Editing a minibinder against a Ruminococcus DUF6985 protein

The target is a DUF6985 domain-containing protein from Ruminococcus, or possibly one domain of it: MENKIFRNGDIVTDSVLGDEIEIYVPHENVSGEYINKCVRHLIDMPEDTLSAICEAAKRYCLFFIELCRDAAGERFDPSDFPPVDKTTPAGEMFRYFNISTVEFEVPKNADIPALNLSGGCEWEPEHGIQICILGDKLVYLGGFEGNSPWDKYDPDDDWNFANV

The starting binder has 92 residues: MEFSLLELFLDFMAKLRREGISPEEVRRAIRDFRGNGVPLPFFIILAVLVEMYEEDPEKFEKAIEDTGSPSLREILEKFKEFLEEKEEEERR

Predicted structure:
Amino acid sequence: MENKIFRNGDIVTDSVLGDEIEIYVPHENVSGEYINKCVRHLIDMPEDTLSAICEAAKRYCLFFIELCRDAAGERFDPSDFPPVDKTTPAGEMFRYFNISTVEFEVPKNADIPALNLSGGCEWEPEHGIQICILGDKLVYLGGFEGNSPWDKYDPDDDWNFANV
Amino acid sequence: MEFSLLELFLDFMAKLRREGISPEEVRRAIRDFRGNGVPLPFFIILAVLVEMYEEDPEKFEKAIEDTGSPSLREILEKFKEFLEEKEEEERR
């Protein structure tokens, strides 16, 4: 459906990031033309952007596994976490998280597609995973905190696993 | 039991993140508990502190005040704030 206008509540099924990604548009001011541009970008996401997402998801996952291992000591149960370690190829991270929602807000620049993605992951069941993409750039990956692709991100924020 | 502890722990980590405490500061504090002769994992220490907060607030305050490591005390003060916030949420 090349001429379909996506709107709040519609489902995107053609993305590698999730099987059924629900569109959430909290404000009426977001044009259907912009939403369609962003959905196309979600479906046709560049390989370099997908690679950055996988690498960042691996950093997020490894950090939380080790954090929980340190905190639990002898009570740590590895079956509560995905079988991910430093040798795990980043591309395998898609097995352990799933995006279920994409949010669209009024863009600061309608020429740039922006994606505010959120879902679940196997290593942080309380806060899941949020992924913010501005154009082709991964600008945030971490637990859900209500961040926006249009926010200014501190490159020294070590809780933002998009930072290297 | 363990699900409840993991949920508590992850919620506390989210609070520390929002307050700008770096991931490495958090990991260092957790490892410092293990290195200070405390025989119990950090998870269990948090569970003990929750029980103490609920049953004997003066003992809870004393335990935080008596923590000798400044970095550990800072984390425990944040945990006190966390518990106060959760208690407030439950009243609503």
């Amino acid at each position: 459906m090349e001429n379909k206008i996506f709107r709040n509540g519609d489902i995107v099924t053609d993305s590698v990031l999730g099987d059924e990604i629900e569109i959430y548009v909290p404000h009426e001011n977001v044009s259907g033309e912009y939403i369609n541009k962003c959905v196309r970008h979600l479906i046709d996401m560049p390989e370099d952007t997908l690679s950055a997402i996988c690498e960042a998801a691996k950093r997020y996952c490894l950090f939380f596994i080790e954090l929980c291992r340190d905190a639990a000591g002898e009570r740590f149960d590895p079956s509560d976490f995905p079988p991910v370690d430093k040798t795990t190829p980043a591309g395998e991270m898609f097995r352990y998280f799933n995006i279920s929602t994409v949010e669209f807000e009024v863009p600061k620049n309608a020429d740039i597609p922006a994606l505010n993605l959120s879902g679940g992951c196997e290593w942080e069941p309380e806060h899941g995973i949020q992924i913010c993409i501005l154009g082709d750039k991964l600008v945030y990956l971490g637990g859900f905190e209500g961040n926006s692709p249009w926010d200014k991100y501190d490159p020294d924020d070590d809780w933002n696993f998009a930072n290297v | 039991m363990e699900f409840s502890l993991l949920e508590l722990f992850l919620d506390f980590m989210a609070k520390l993140r929002r307050e700008g405490i770096s991931p490495e500061e958090v990991r260092r504090a957790i490892r410092d508990f293990r290195g200070n002769g405390v025989p119990l994992p950090f998870f269990i220490i948090l569970a003990v502190l929750v029980e103490m907060y609920e049953e004997d607030p003066e003992k809870f305050e004393k335990a935080i005040e008596d923590t000798g490591s400044p970095s550990l005390r800072e984390i425990l003060e944040k945990f006190k704030e966390f518990l106060e916030e959760k208690e407030e949420e439950e009243r609503r």

The site combines a target helix, bearing Phe63, Phe64, Leu67, Cys68, Asp70, Ala71 and Ala72, with loops that supply Arg75, Glu126, His127, Glu145 and Trp159. The binder meets it with three helices and their connecting loops. All structures and binding effects here are computed rather than measured. Each mutant is built from, and compared with, the best design so far, called the incumbent.

The first mutant, R34W, replaces an arginine in binder helix 2 that hydrogen-bonds to the backbone of target Asp70. Predicted affinity decreases sharply. No reliable bound arrangement emerges, perhaps because the bulky indole cannot reproduce that bond.

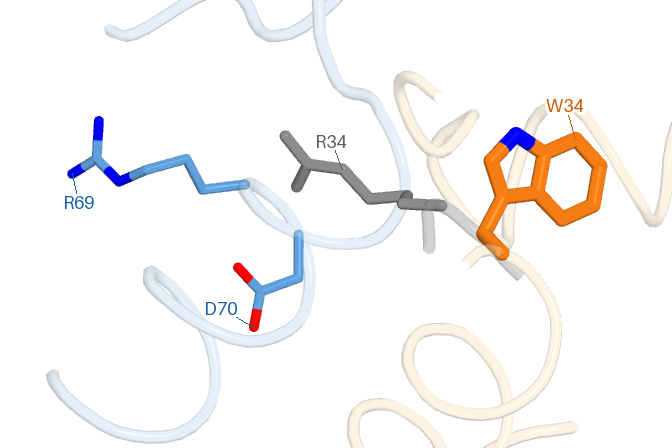
R34W near target Arg69 and Asp70, with the old side chain gray, the new one orange and target residues blue. Throughout, dashed lines are the polar contacts of just the one model drawn; the description keeps to bonds found in a majority of the models.

I44Q changes an isoleucine in binder helix 3 that rests against target Arg75. The predicted effect is strongly negative, and the binder's placement becomes uncertain. Polar glutamine may be a poor partner for the arginine's hydrocarbon stem.

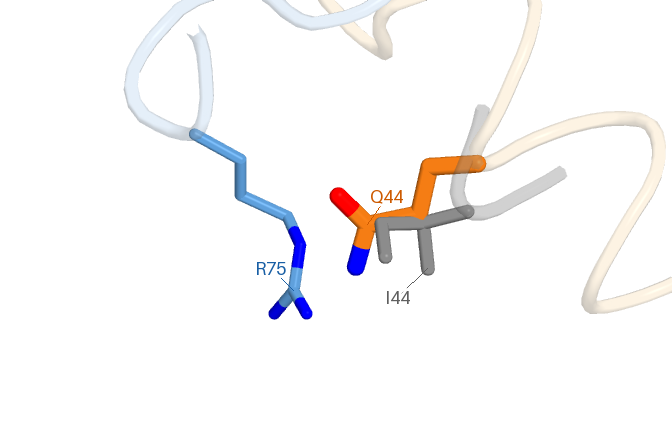
I44Q beside target Arg75.

In binder helix 1, F9I replaces a ring lying across target Leu67, Cys68 and Ala71. The edit is predicted to be very damaging, leaving no well-defined complex. Isoleucine is also hydrophobic, but is probably too short to cover this patch.

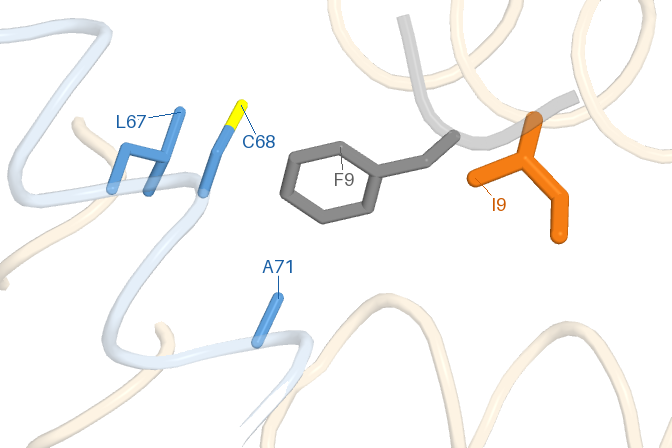
F9I with target Leu67, Cys68 and Ala71.

P41I alters the binder loop just before helix 3, where proline touches target Ala72 and Gly73. Predicted affinity falls steeply, with no dependable docking. Proline's rigidity may help align binder residues 42 and 43 for their backbone hydrogen bonds to target Ala71.

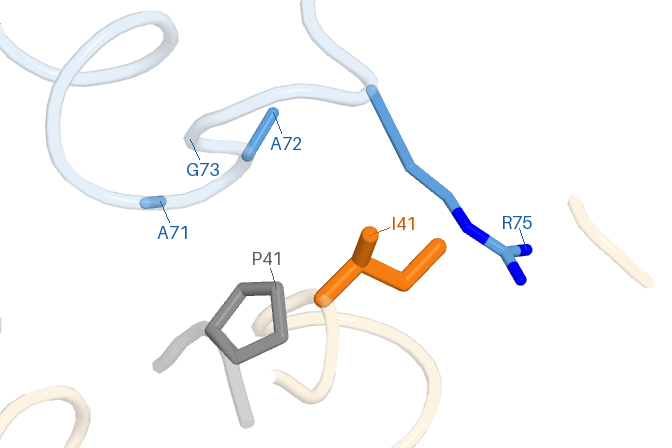
P41I with target Ala71, Ala72, Gly73 and Arg75.

L5K/R18Q/R27Y changes binder Leu5, which has no consistent target contact, Arg18, which grazes target Glu145, and Arg27, which touches target Phe63 and forms a salt bridge with Asp70. The predicted effect is strongly negative. The complex is poorly defined, and although losing the salt bridge could contribute, no single edit can be blamed.

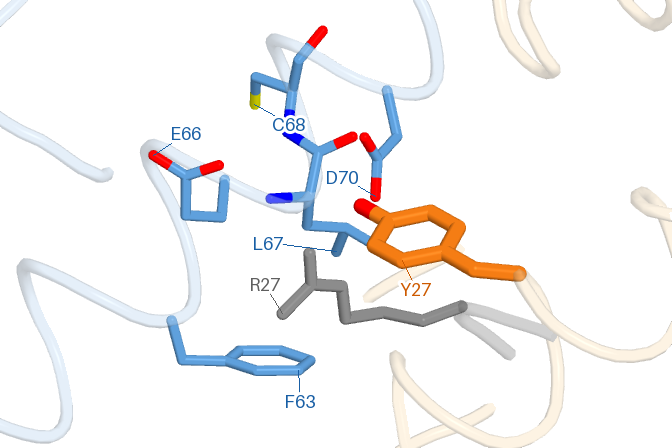
R27Y with target Phe63, Glu66, Leu67 and Asp70.

F43M replaces a phenylalanine in binder helix 3 that contacts target Ala71 and Ala72 and shares a backbone hydrogen bond with Ala71. Predicted affinity increases, and this mutant becomes the incumbent. Methionine keeps those interactions and also reaches target Cys68, probably because its flexible chain follows the helix surface better than a rigid ring.

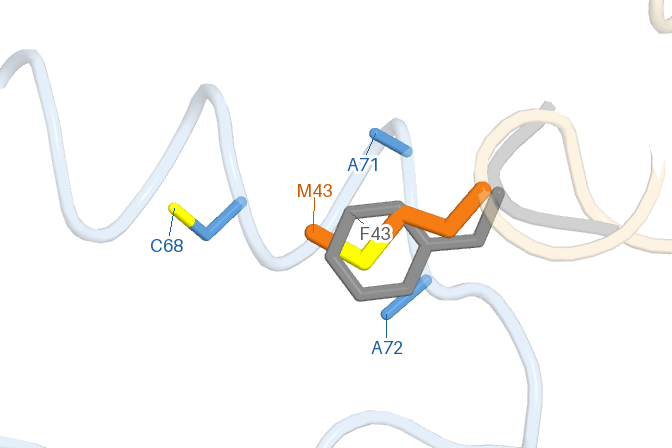
F43M with target Cys68, Ala71 and Ala72.

With Met43 carried forward, F9K/R27N/P41L changes the binder's ring over target Leu67, Cys68 and Ala71, its arginine against target Phe63, and its proline against target Ala72. The combination is predicted to be highly damaging and gives no credible complex. Placing charged lysine on a nonpolar patch is one plausible cause among the three changes.

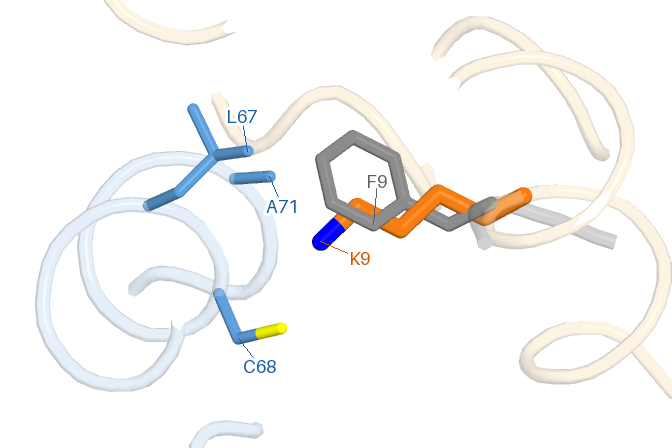
F9K with target Leu67, Cys68 and Ala71.

P23E replaces a proline in binder helix 2 that nestles against target Phe63, Asp158 and Trp159. Predicted affinity decreases. The binder docks differently, and its Glu23 makes no lasting target contact. A carboxylate probably suits neither the aromatic rings nor the neighboring aspartate.

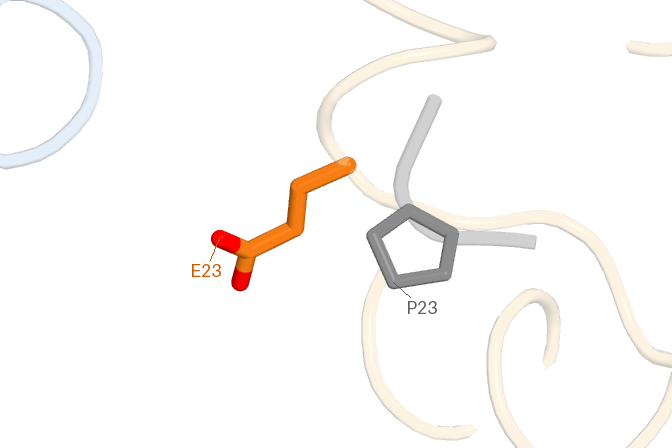
Close-up of the binder edit P23E.

E7Y, in binder helix 1, replaces a glutamate lying against the like-charged target Glu126. The edit is predicted to be tolerated, with essentially no change, and is not kept. Tyrosine contacts target Pro125, while binder Asp11 now touches Glu126, so one unfavorable pairing may simply replace another.

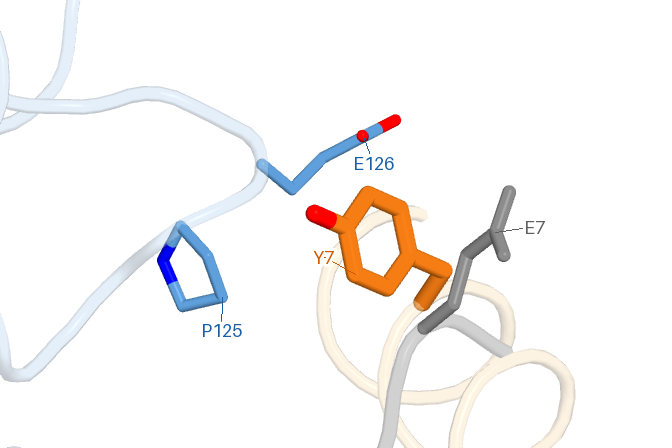
E7Y with target Pro125 and Glu126.

R34D reverses the charge of binder Arg34, which in the incumbent forms a salt bridge with target Asp70. A large decrease in predicted affinity follows, and the binder cannot be placed reliably. Aspartate is probably repelled by Asp70, and it lacks a side-chain hydrogen-bond donor.

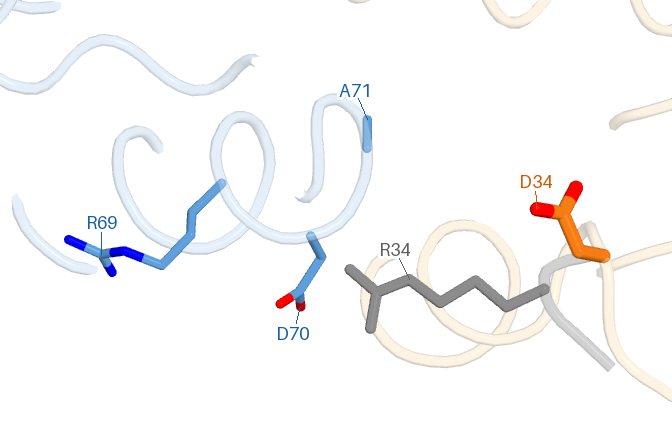
R34D with target Arg69, Asp70 and Ala71.

F42D changes a phenylalanine in binder helix 3 that meets target Ala71 through both packing and a backbone hydrogen bond. The predicted effect is severely negative, with no settled binding mode. The likely cost is exchanging nonpolar cover for a negative charge near target Asp70.

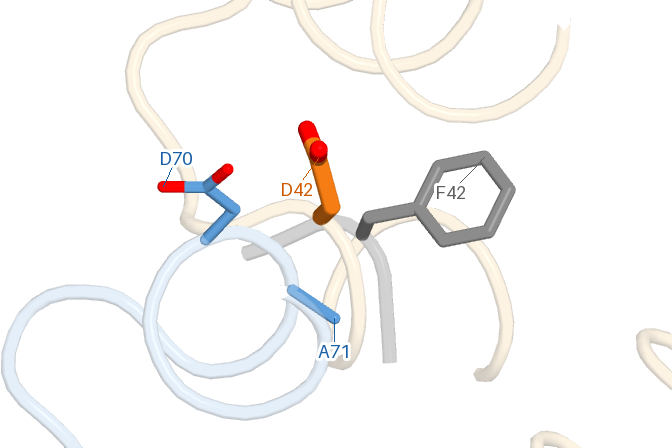
F42D beside target Asp70 and Ala71.

M13R/R17Y/V26K alters three binder residues. Met13 touches target Leu67, Arg17 lies against target Trp159 and forms a salt bridge with Glu145, and Val26 brushes target Leu67 and Trp159. Predicted affinity drops greatly, and the bound geometry is uncertain. New charges beside hydrophobic residues and the loss of the salt bridge could both contribute.

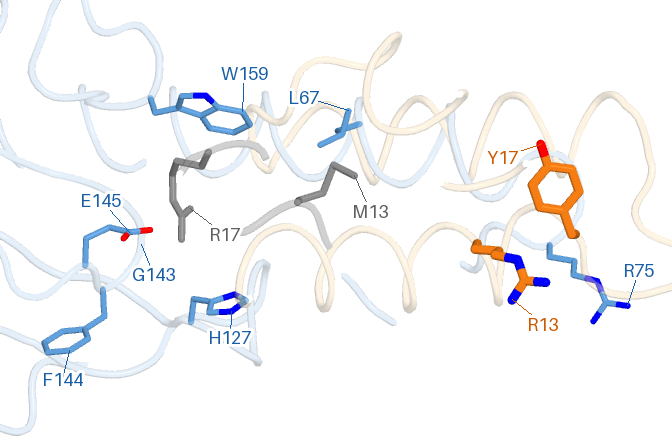
M13R/R17Y with target residues including Leu67, His127, Glu145 and Trp159.

E7K/F42L/I44W changes the binder residues touching target Glu126, Ala71 and Arg75, respectively. Together the edits are predicted to be very damaging, and no trustworthy complex results. Lysine should complement Glu126, but any benefit may be outweighed by reshaping binder helix 3.

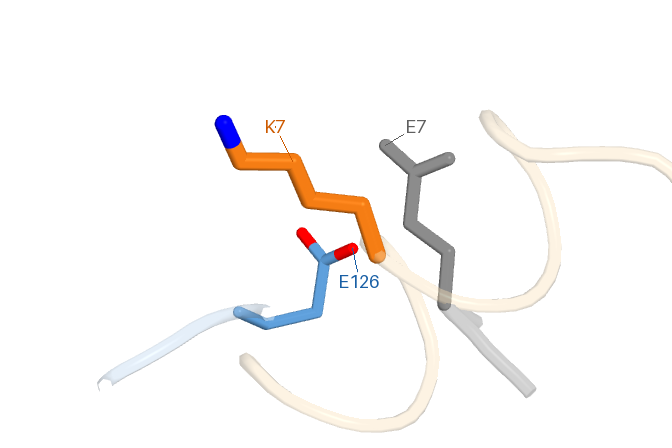
E7K beside target Glu126.

R34Y puts tyrosine in place of the binder arginine paired with target Asp70. The edit is predicted to be advantageous and joins F43M in the incumbent. Tyr34 hydrogen-bonds to the backbone of target Asp70 and Ala71, although binder Ile30 loses contact with Ala71, and binder Ile44 with target Arg75. Since tryptophan and aspartate both fare badly here, the position seems to need a donor of suitable reach and shape.

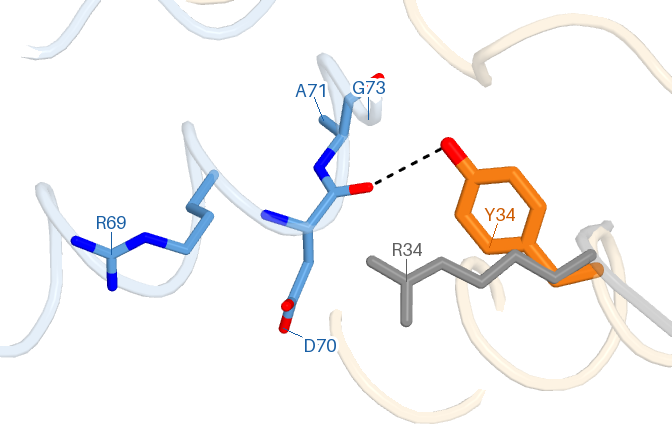
R34Y with target Arg69, Asp70, Ala71 and Gly73.

M13V/R17K/R27Q changes binder Met13, against target Leu67, Arg17, against target Glu145 and Trp159, and Arg27, which now touches target Phe63 and bonds to its backbone. The predicted effect is positive, and all three edits enter the incumbent. Val13 contacts target Phe64, Leu67 and Trp159. Lys17 keeps the arginine's packing and salt bridge and adds a hydrogen bond to target Tyr140. Gln27 and binder Ile30 settle against Leu67, and binder Val26 against both Leu67 and Trp159. Smaller side chains may let the helices close around this hydrophobic patch, though the credit cannot be divided among the edits.

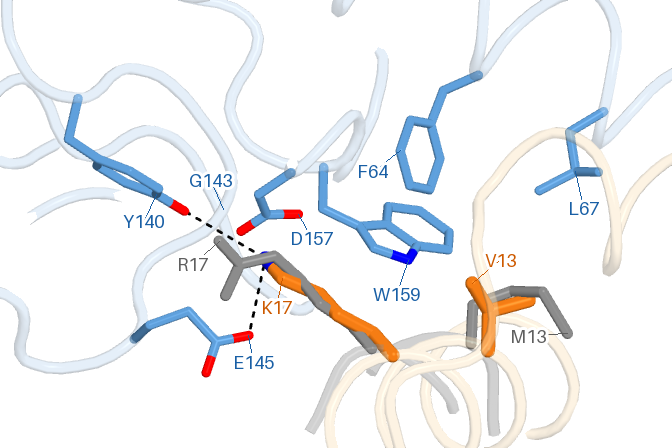
M13V/R17K with target residues including Phe64, Leu67, Tyr140, Glu145 and Trp159.

F9Y/M43W/I44W enlarges binder Phe9, over target Leu67, Cys68 and Ala71, Met43, over target Cys68, Ala71 and Ala72, and Ile44, again beside target Arg75. Predicted affinity decreases sharply, with no clear bound structure. Crowding around the target helix is a reasonable guess.

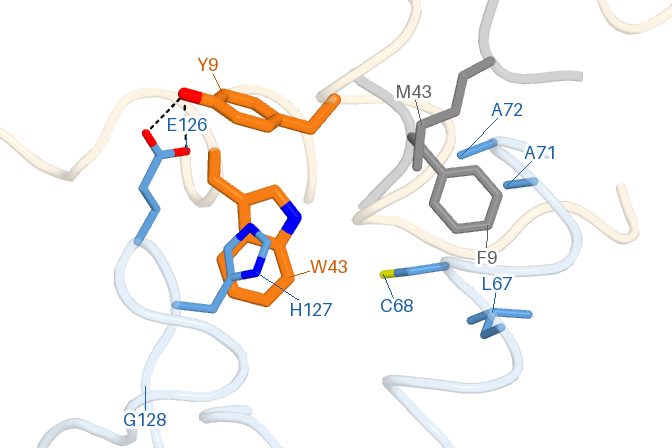
F9Y/M43W with target residues including Leu67, Cys68, Ala71 and Ala72.

The best design overall is M13V/R17K/R27Q/R34Y/F43M, with a confidently modelled interface and a predicted affinity far above that of the start.

Its sequence is: MEFSLLELFLDFVAKLKREGISPEEVQRAIRDFYGNGVPLPFMIILAVLVEMYEEDPEKFEKAIEDTGSPSLREILEKFKEFLEEKEEEERR

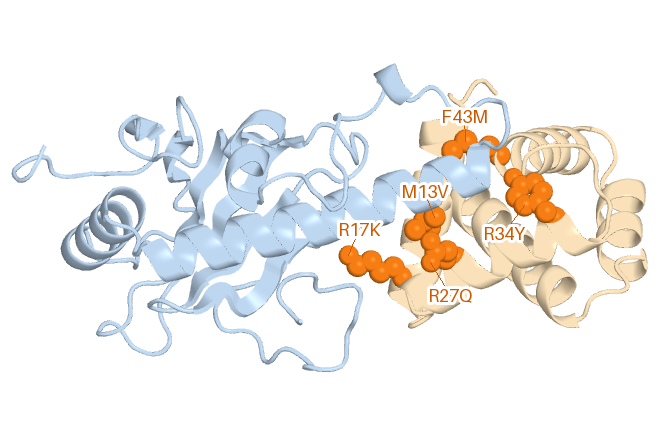
The whole final complex, with the target pale blue, the binder pale orange and the changed side chains as orange spheres.

The predictions favor close nonpolar packing along the target helix from Phe63 to Ala72. On the binder, this means phenylalanine at 9 and 42, leucine at 10 and flexible methionine at 43, with Pro41 and Ile44 flanking the backbone bonds to target Ala71. Binder position 34 does best with tyrosine, whose hydroxyl can reach the target backbone. Around target Trp159, the predictions favor binder Pro23 and, as a set, compact Val13, neutral Gln27 and positive Lys17 facing target Glu145.

They argue against acidic residues at binder positions 23, 34 and 42, isoleucine at 9 or 41, tryptophan at 34 and glutamine at 44. Less certainly, because the evidence comes from combined edits, they also disfavor adding positive charge or bulk within the hydrophobic contact surface.